User: What is the starting design, and how does it sit on its target?

Reply: It is a nanobody against a type II toxin-antitoxin system RelE/ParE family toxin from Saprospirales. The structures and effects on binding discussed here are computed predictions, not measurements.

Target: MAQTYQVVVTPQAEESLDAIVGYLLETASDAVAERVRAGIIEEIRGLSNMPQRHGLLQGVDNLLITYRRALKWSYRIIFTVEEEDFLVLVIEIDHGKRNPEELKNVLL

Starting nanobody: QVQLQESGGGLVQAGGSLRLSCAASGNTYSTPLMGWYRQAPGKEREFVAAINRRGRTKYADSVKGRFTISRDNAKNTVYLQMNSLKPEDTAVYYCASILFNYWGQGTQVTVSS

Predicted starting complex, target first:
Amino acid sequence: MAQTYQVVVTPQAEESLDAIVGYLLETASDAVAERVRAGIIEEIRGLSNMPQRHGLLQGVDNLLITYRRALKWSYRIIFTVEEEDFLVLVIEIDHGKRNPEELKNVLL
Amino acid sequence: QVQLQESGGGLVQAGGSLRLSCAASGNTYSTPLMGWYRQAPGKEREFVAAINRRGRTKYADSVKGRFTISRDNAKNTVYLQMNSLKPEDTAVYYCASILFNYWGQGTQVTVSS
């Protein structure tokens, strides 16, 4: 029987999504910004089912937490799966491979 | 949400030892990555040590070999054993649930020469 996971979005990830949307409002349109927000939210909600089907986060080593990433367009949704609690924690959302040092400050 | 309460700070002579404790209560699934940070007056808060749920650890270079972080998951408590203390270790030490950005109120550590 497939287990359903609770999906929690951390304050850092919420701030990152808001920044992405704000950038699109300034550089594209309200319609594009809303489509991207909605698509990312839908992808996040989908992490409640079989979240470990998504591959491990690459390009960052020596981490204390195993991170996975889901891809929606050019965005990465960075998360961890806490199996003991059937919990998915969405830690960060970024656009492509941003500054690795900035990512390491969020991921330890 | 989780509440974090530090204890064990105080005044100690250089070369001495202290053991800090951090008790977590409330939503304990919010502690997959716990850590200690410190802040001296007029300086930025800096990383000291972190520990994951399975006991794997990471340390700042300035404390490596002198400090040991550990955790007792049954008690939801994280510890920082600080040995060979130096005056430069003087700071307020904060316990953190790092992924959730939850912080304790801090405990003062003062190392006198």

Numbering runs sequentially along each chain, without an antibody scheme. The site is largely hydrophobic. On the target's strands, the binder's Tyr29 and Pro32 (CDR1) meet Leu87 and Glu82, while Leu99 and Phe100 (CDR3) meet Ile91 and Leu89. The binder's Leu33, Phe47 and Ile98 gather around the target's loop residue Leu108. In CDR2, Asn52, Arg56 and Lys58 hydrogen-bond to the target's backbone from Asn62 to Leu64, and Arg53 forms salt bridges with its Glu82 and Asp85.

User: In the first round, is the binder with Pro32Asn and Leu99Arg worse than the starting design?

Reply: No, they are predicted to be comparable, so the start is kept. Asn32 hydrogen-bonds to the target's Glu82, which proline only rested against, and reaches Leu89. Arg99 still lies against the target's Ile91 and adds hydrogen bonds to Tyr67 and the Val106 backbone. Lost packing elsewhere, or the cost of taking polar groups out of water, may offset these gains.

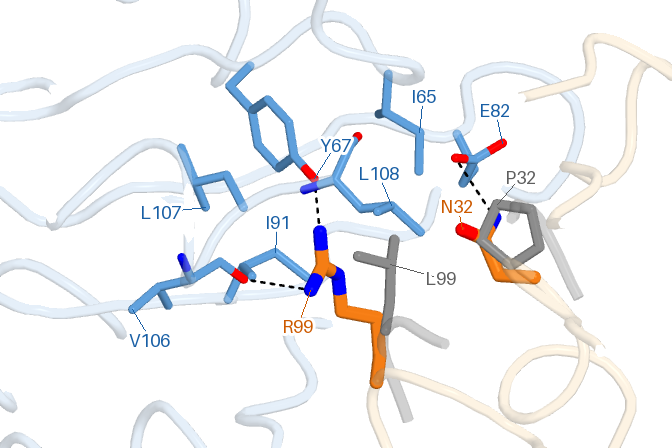
Pro32Asn and Leu99Arg near the target's Glu82, Tyr67 and Ile91, with old side chains gray, new ones orange and target residues blue. Only one of the repeated predictions is pictured each time, with dashes for its possible hydrogen bonds; the text goes by what most predictions agree on, which may be fewer bonds.

User: Are Lys58Ile and Leu99Val likely to harm binding?

Reply: Yes, they are likely very harmful, and both are dropped. The variant has no reliable predicted placement. Isoleucine cannot make lysine's hydrogen bond to the target's Asn62 backbone, and valine may be too short to reach its Ile91, but either could be responsible.

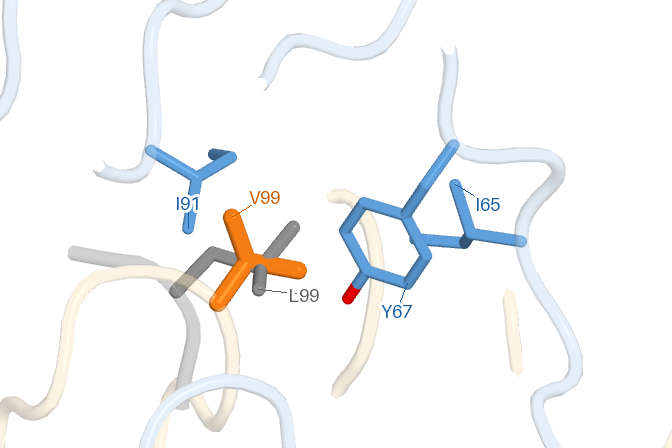
Leu99Val beside the target's Ile65, Tyr67 and Ile91.

User: What happens when the binder carries Pro32His and Thr57Ser?

Reply: Binding probably improves, making this the best design so far. His32 keeps proline's contact with the target's Glu82 and adds Leu89, while position 57 in CDR2 only grazes the target's Leu64 either way. The binder's Phe100 also gains the target's Thr10 and Pro11, though Phe47 and Lys58 leave Leu108. The contacts point toward histidine, but the mutations are not tested separately.

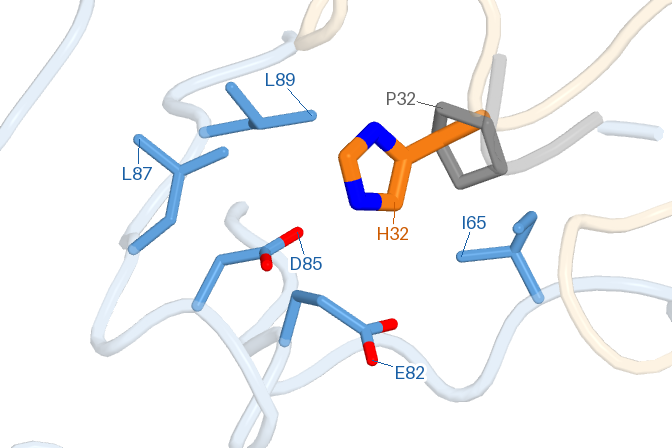
Pro32His with the target's Glu82, Leu87 and Leu89.

User: Do Arg54Phe and Tyr102Trp tend to improve or spoil binding?

Reply: They are predicted to spoil it and are set aside. Arg54 in CDR2 and Tyr102 in CDR3 only brush the target's Glu84 and Pro11, and neither replacement finds a steady partner. The binder's Phe100 also loses Thr10 and Pro11, which may outweigh a new salt bridge from Arg53 to the target's Glu84.

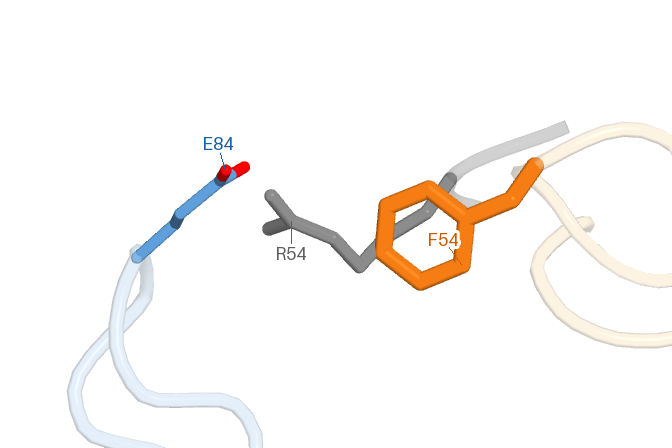
Arg54Phe near the target's Glu84.

User: Is the Leu33Phe and Leu99Arg variant worse than the best design so far?

Reply: Yes, it is predicted to be worse, so neither stays. Leu33 touches the target's Leu64, Ile65 and Leu108; phenylalanine keeps only Ile65 and adds Leu89. The binder's Asn52 and Lys58 also lose their hold on Leu64. Arg99 repeats its earlier hydrogen bonds, so I suspect the bulky ring at 33 unsettles the target's loop contacts.

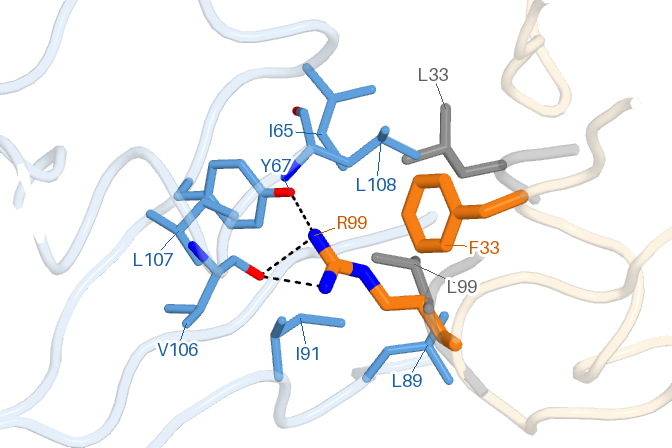
Leu33Phe and Leu99Arg among the target's Ile65, Tyr67, Leu89 and Ile91.

User: Are Tyr29Phe and Ser57Leu likely to be harmful?

Reply: Yes, likely harmful, and they are discarded. Phe29 lies against the target's Val8 and Leu87, as tyrosine now does, and Leu57 still only skims Leu64. The binder even gains polar bonds to the target's Glu82, so the contacts don't explain this result.

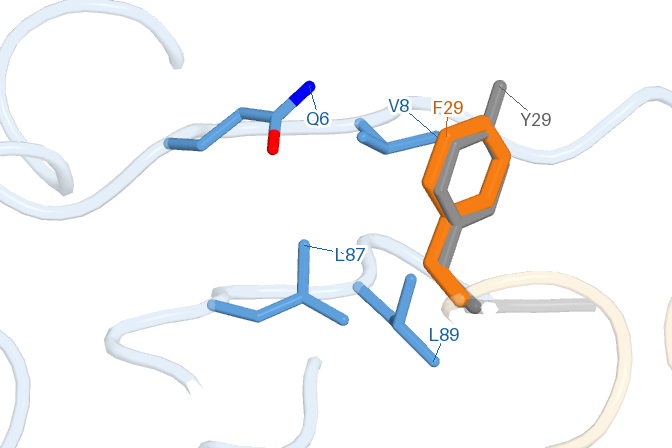
Tyr29Phe beside the target's Val8 and Leu87.

User: What does Asn52Thr do to binding?

Reply: Binding probably stays level, and Asn52 remains. Threonine packs against the target's Leu64 instead of hydrogen-bonding to its backbone, and the binder's Arg56 takes up a bond there. That may compensate, although Leu33, Lys58 and Ile98 each give up a target contact.

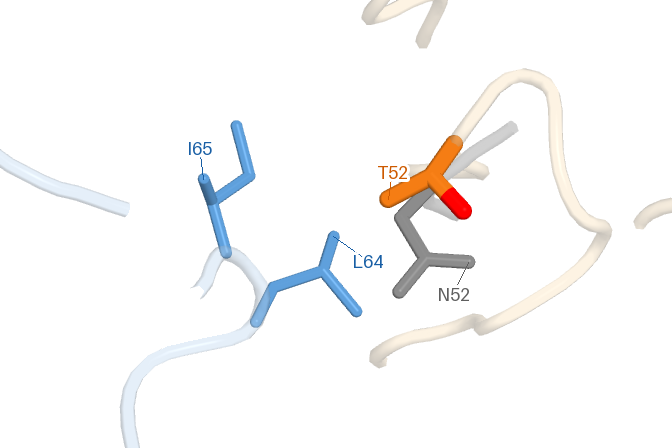
Asn52Thr next to the target's Leu64 and Ile65.

User: Would Lys58Tyr with Tyr102Phe help or hurt?

Reply: The pair is predicted to hurt badly and is dropped. No dependable arrangement of the complex emerges. Lys58 had bonded to the target's Asn62 backbone and rested on Leu64, whereas Tyr102 hardly met Pro11. A rigid ring may fit poorly at 58, though that mutation is not isolated.

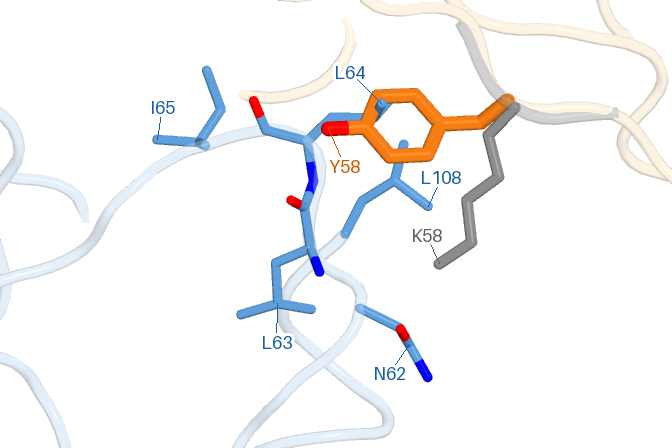
Lys58Tyr, laid onto the earlier design's pose, with the target's Asn62, Leu63 and Leu64.

User: Is the Arg54Leu variant worse at binding?

Reply: Yes, it is predicted to be worse, so arginine stays. Leucine makes no lasting contact where arginine lightly touched the target's Glu84, and the binder's Arg53 again pairs with that glutamate. Together with the phenylalanine result, this suggests that positive charge suits this acidic edge better than a hydrophobic group.

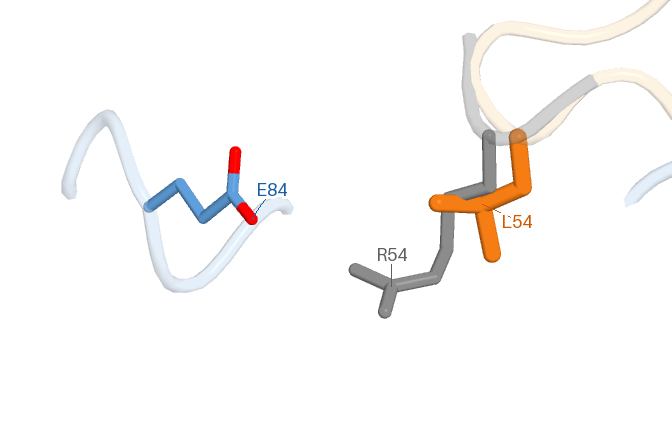
Arg54Leu near the target's Glu84.

User: Are His32Val and Lys58Glu likely to harm binding?

Reply: No, they are likely beneficial, and this becomes the best design so far. Val32 keeps the target's Glu82 and Leu89 with a compact nonpolar side chain. Glu58 gives up the Asn62 backbone bond but packs on Leu63 as well as Leu64, and the binder's Asn52 and Arg56 add packing on the same loop. A snugger fit there may explain the gain, though the credit cannot be divided.

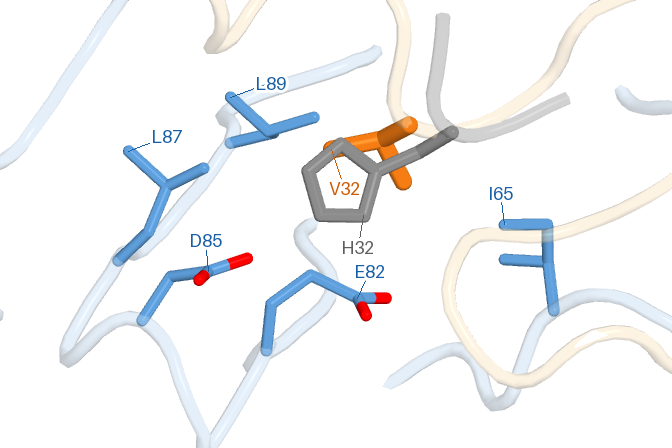
His32Val with the target's Glu82, Leu87 and Leu89.

User: What happens with Ala50Met and Arg53Tyr?

Reply: Binding probably deteriorates sharply, and neither is kept. The prediction finds no convincing way to dock this variant. Tyrosine removes the salt bridge to the target's Asp85, and methionine may crowd the spot where Ala50 in CDR2 just reaches the target's Leu64.

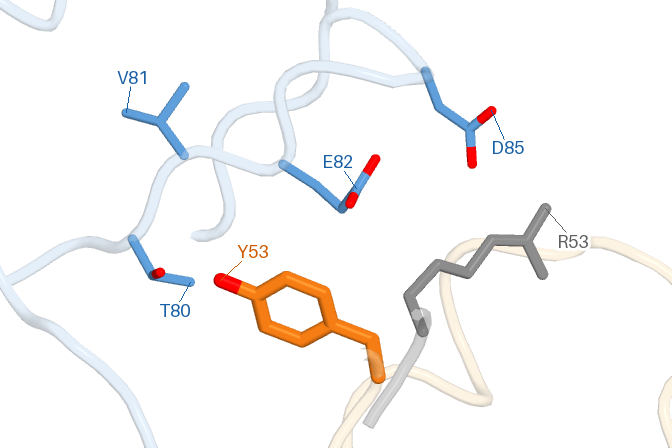
Arg53Tyr near the target's Glu82 and Asp85.

User: Do Tyr29Ile and Arg56Ser improve or spoil binding?

Reply: They are expected to spoil it severely and are left behind. Again the binder's placement is uncertain. Tyr29 had covered the target's Val8 and Leu87, and Arg56 its Leu63 and Leu64. Both replacements are smaller, so the binder may lose packing in two regions at once.

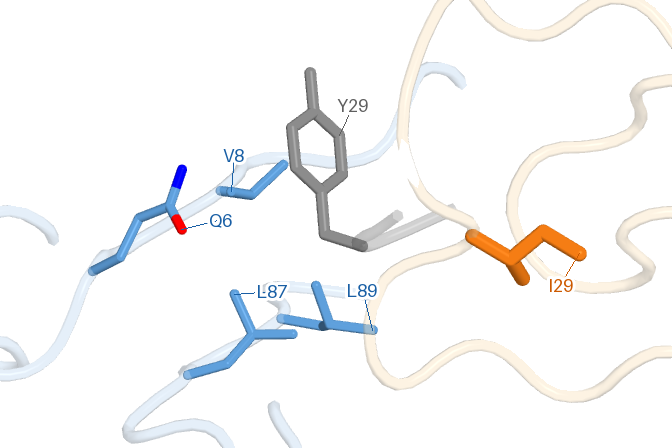
Tyr29Ile, laid onto the earlier design's pose, beside the target's Val8 and Leu87.

User: Is the Val32Leu and Asn52Leu variant worse than the best design so far?

Reply: Yes, it is predicted to be worse and is not adopted. Leu32 touches the same target residues as valine. Leu52 trades the Leu64 backbone bond for packing on the target's Ile65, and the binder's Arg56 and Glu58 leave Leu63. Arg56 supplies a backbone bond, as it did with threonine at 52, so leucine's bulk may matter more than the missing bond.

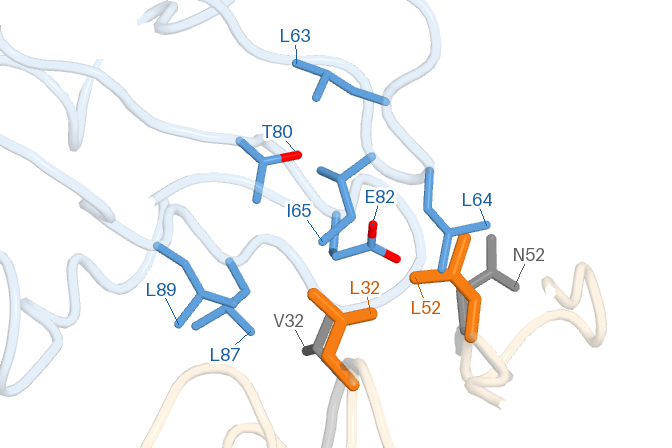
Val32Leu and Asn52Leu with the target's Leu64, Ile65, Glu82 and Leu89.

User: Are Arg56Leu and Leu99Asn likely to be harmful?

Reply: Yes, likely harmful, so both are dropped. Leu56 only grazes the target's Leu63 and Leu64, where arginine packed. Asn99 keeps the target's Ile91 but loses Leu108, which leucine reaches in this design. A short polar side chain plausibly covers that hydrophobic surface poorly.

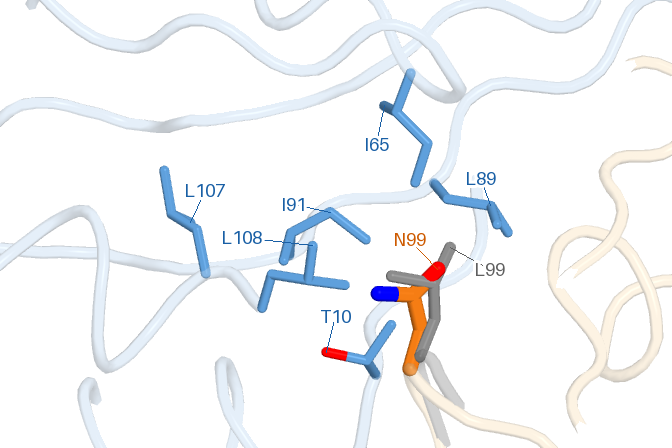
Leu99Asn among the target's Ile65, Ile91 and Leu108.

User: What happens when the binder carries Leu99Phe?

Reply: Binding probably improves, and this is now the best design so far. Where leucine touched the target's Ile91 and Leu108, the ring spans Ile65, Leu89 and Ile91. It seems to fill the hydrophobic space between loop and strand more completely, outweighing the loss of Leu108 and of the contact between the binder's Glu58 and the target's Leu63.

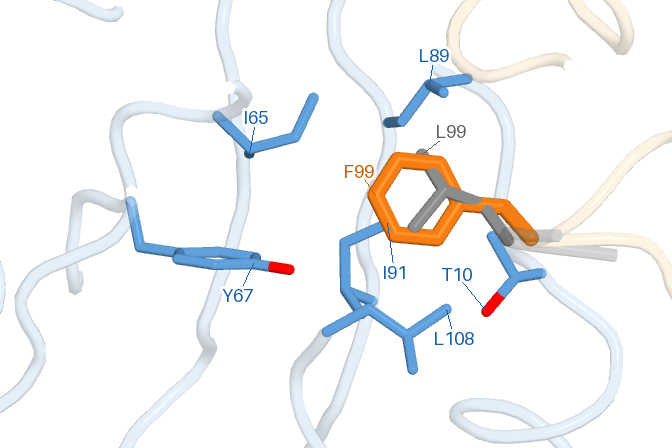
Leu99Phe with the target's Ile65, Leu89 and Ile91.

User: Would Arg53Tyr with Arg56Met help or hurt?

Reply: It is predicted to hurt, so both arginines stay. Tyr53 merely brushes the target's Glu82 and Asp85, with no salt bridge, and Met56 loosens the packing on Leu64. Losing the charge pair is a plausible cause, though the mutations come together.

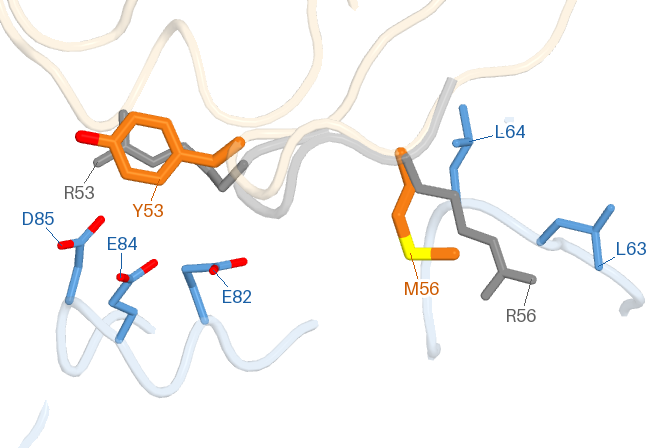
Arg53Tyr and Arg56Met near the target's Leu63, Leu64, Glu82 and Asp85.

User: Is Arg56Leu alone worse at binding?

Reply: No, it is predicted to be comparable, and the design is left as it is. Leucine makes only glancing contact with the target's Leu63 and Leu64, so arginine's packing there appears dispensable. That shifts suspicion onto Leu99Asn and Arg53Tyr in the earlier pairs, although the backgrounds or replacements differ.

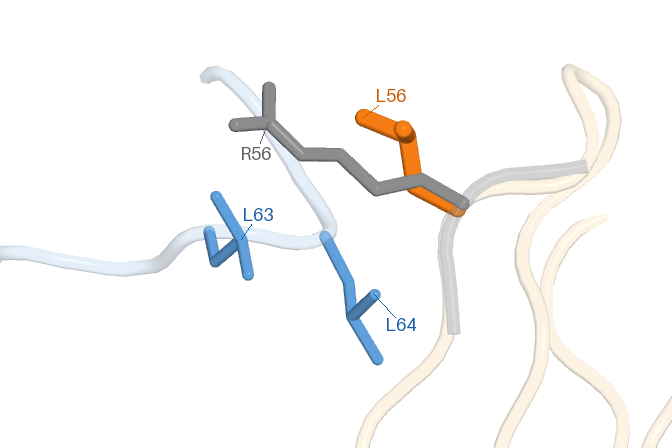
Arg56Leu beside the target's Leu63 and Leu64.

User: Are Tyr29Phe and Phe99Ala likely to harm binding?

Reply: Yes, likely very harmful, and they are discarded. Phe29 keeps the target's Val8 and Leu87 and adds Leu89. Ala99, however, loses Ile65, Leu89 and Ile91 and scarcely reaches Thr10. The emptied hydrophobic space is the likeliest cause, though Tyr29Phe also appeared in an earlier setback.

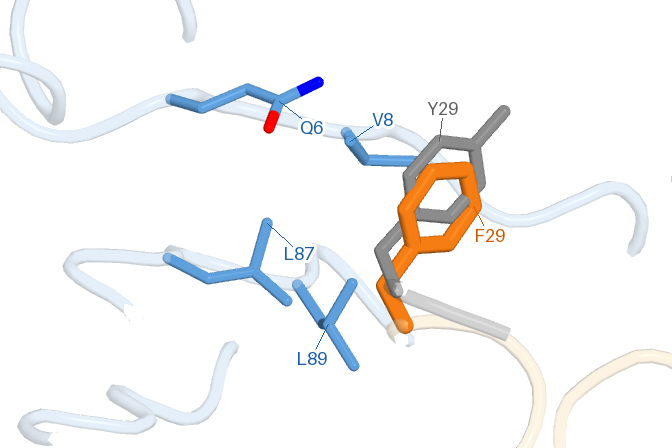
Tyr29Phe with the target's Val8, Leu87 and Leu89.

User: Which design is best overall?

Reply: It is the one carrying Pro32Val, Thr57Ser, Lys58Glu and Leu99Phe. It is predicted to bind far better than the start, with moderate confidence in the modelled interface.

Final nanobody: QVQLQESGGGLVQAGGSLRLSCAASGNTYSTVLMGWYRQAPGKEREFVAAINRRGRSEYADSVKGRFTISRDNAKNTVYLQMNSLKPEDTAVYYCASIFFNYWGQGTQVTVSS

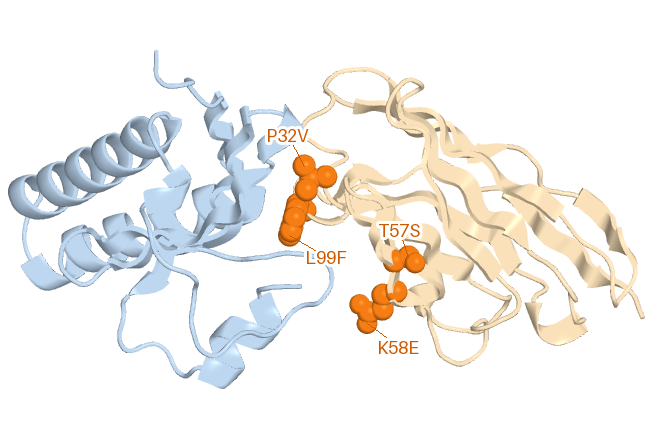
The whole final complex, with the target pale blue, the binder pale orange and side chains that differ from the start as orange spheres.

User: So what does this target want from a binder?

Reply: The predictions favor broad hydrophobic coverage of its strands and neighboring loops. The clearest preference is phenylalanine at binder position 99, against the target's Ile65, Leu89 and Ile91. Beside it, the binder's Phe100 covers Val8, Thr10, Pro11 and Leu89, Tyr29 covers Val8 and Leu87, and the compact Val32 meets Glu82 and Leu89. The binder's aliphatic Leu33 and Ile98 hold the target's Leu108.

Around the target's Leu64, the predictions favor a modest polar residue at binder position 52, asparagine or threonine, and a flexible charged one at 58, with glutamate in the best design. Position 56 tolerates leucine. Near the target's acidic Glu84 and Asp85, they favor arginines at binder positions 53 and 54.

They disfavor hydrophobic replacements for those arginines, short side chains at 99, isoleucine or tyrosine at 58, and added bulk at 33, 50 or 52. Apart from Arg54Leu, these warnings come from paired mutations and are less certain.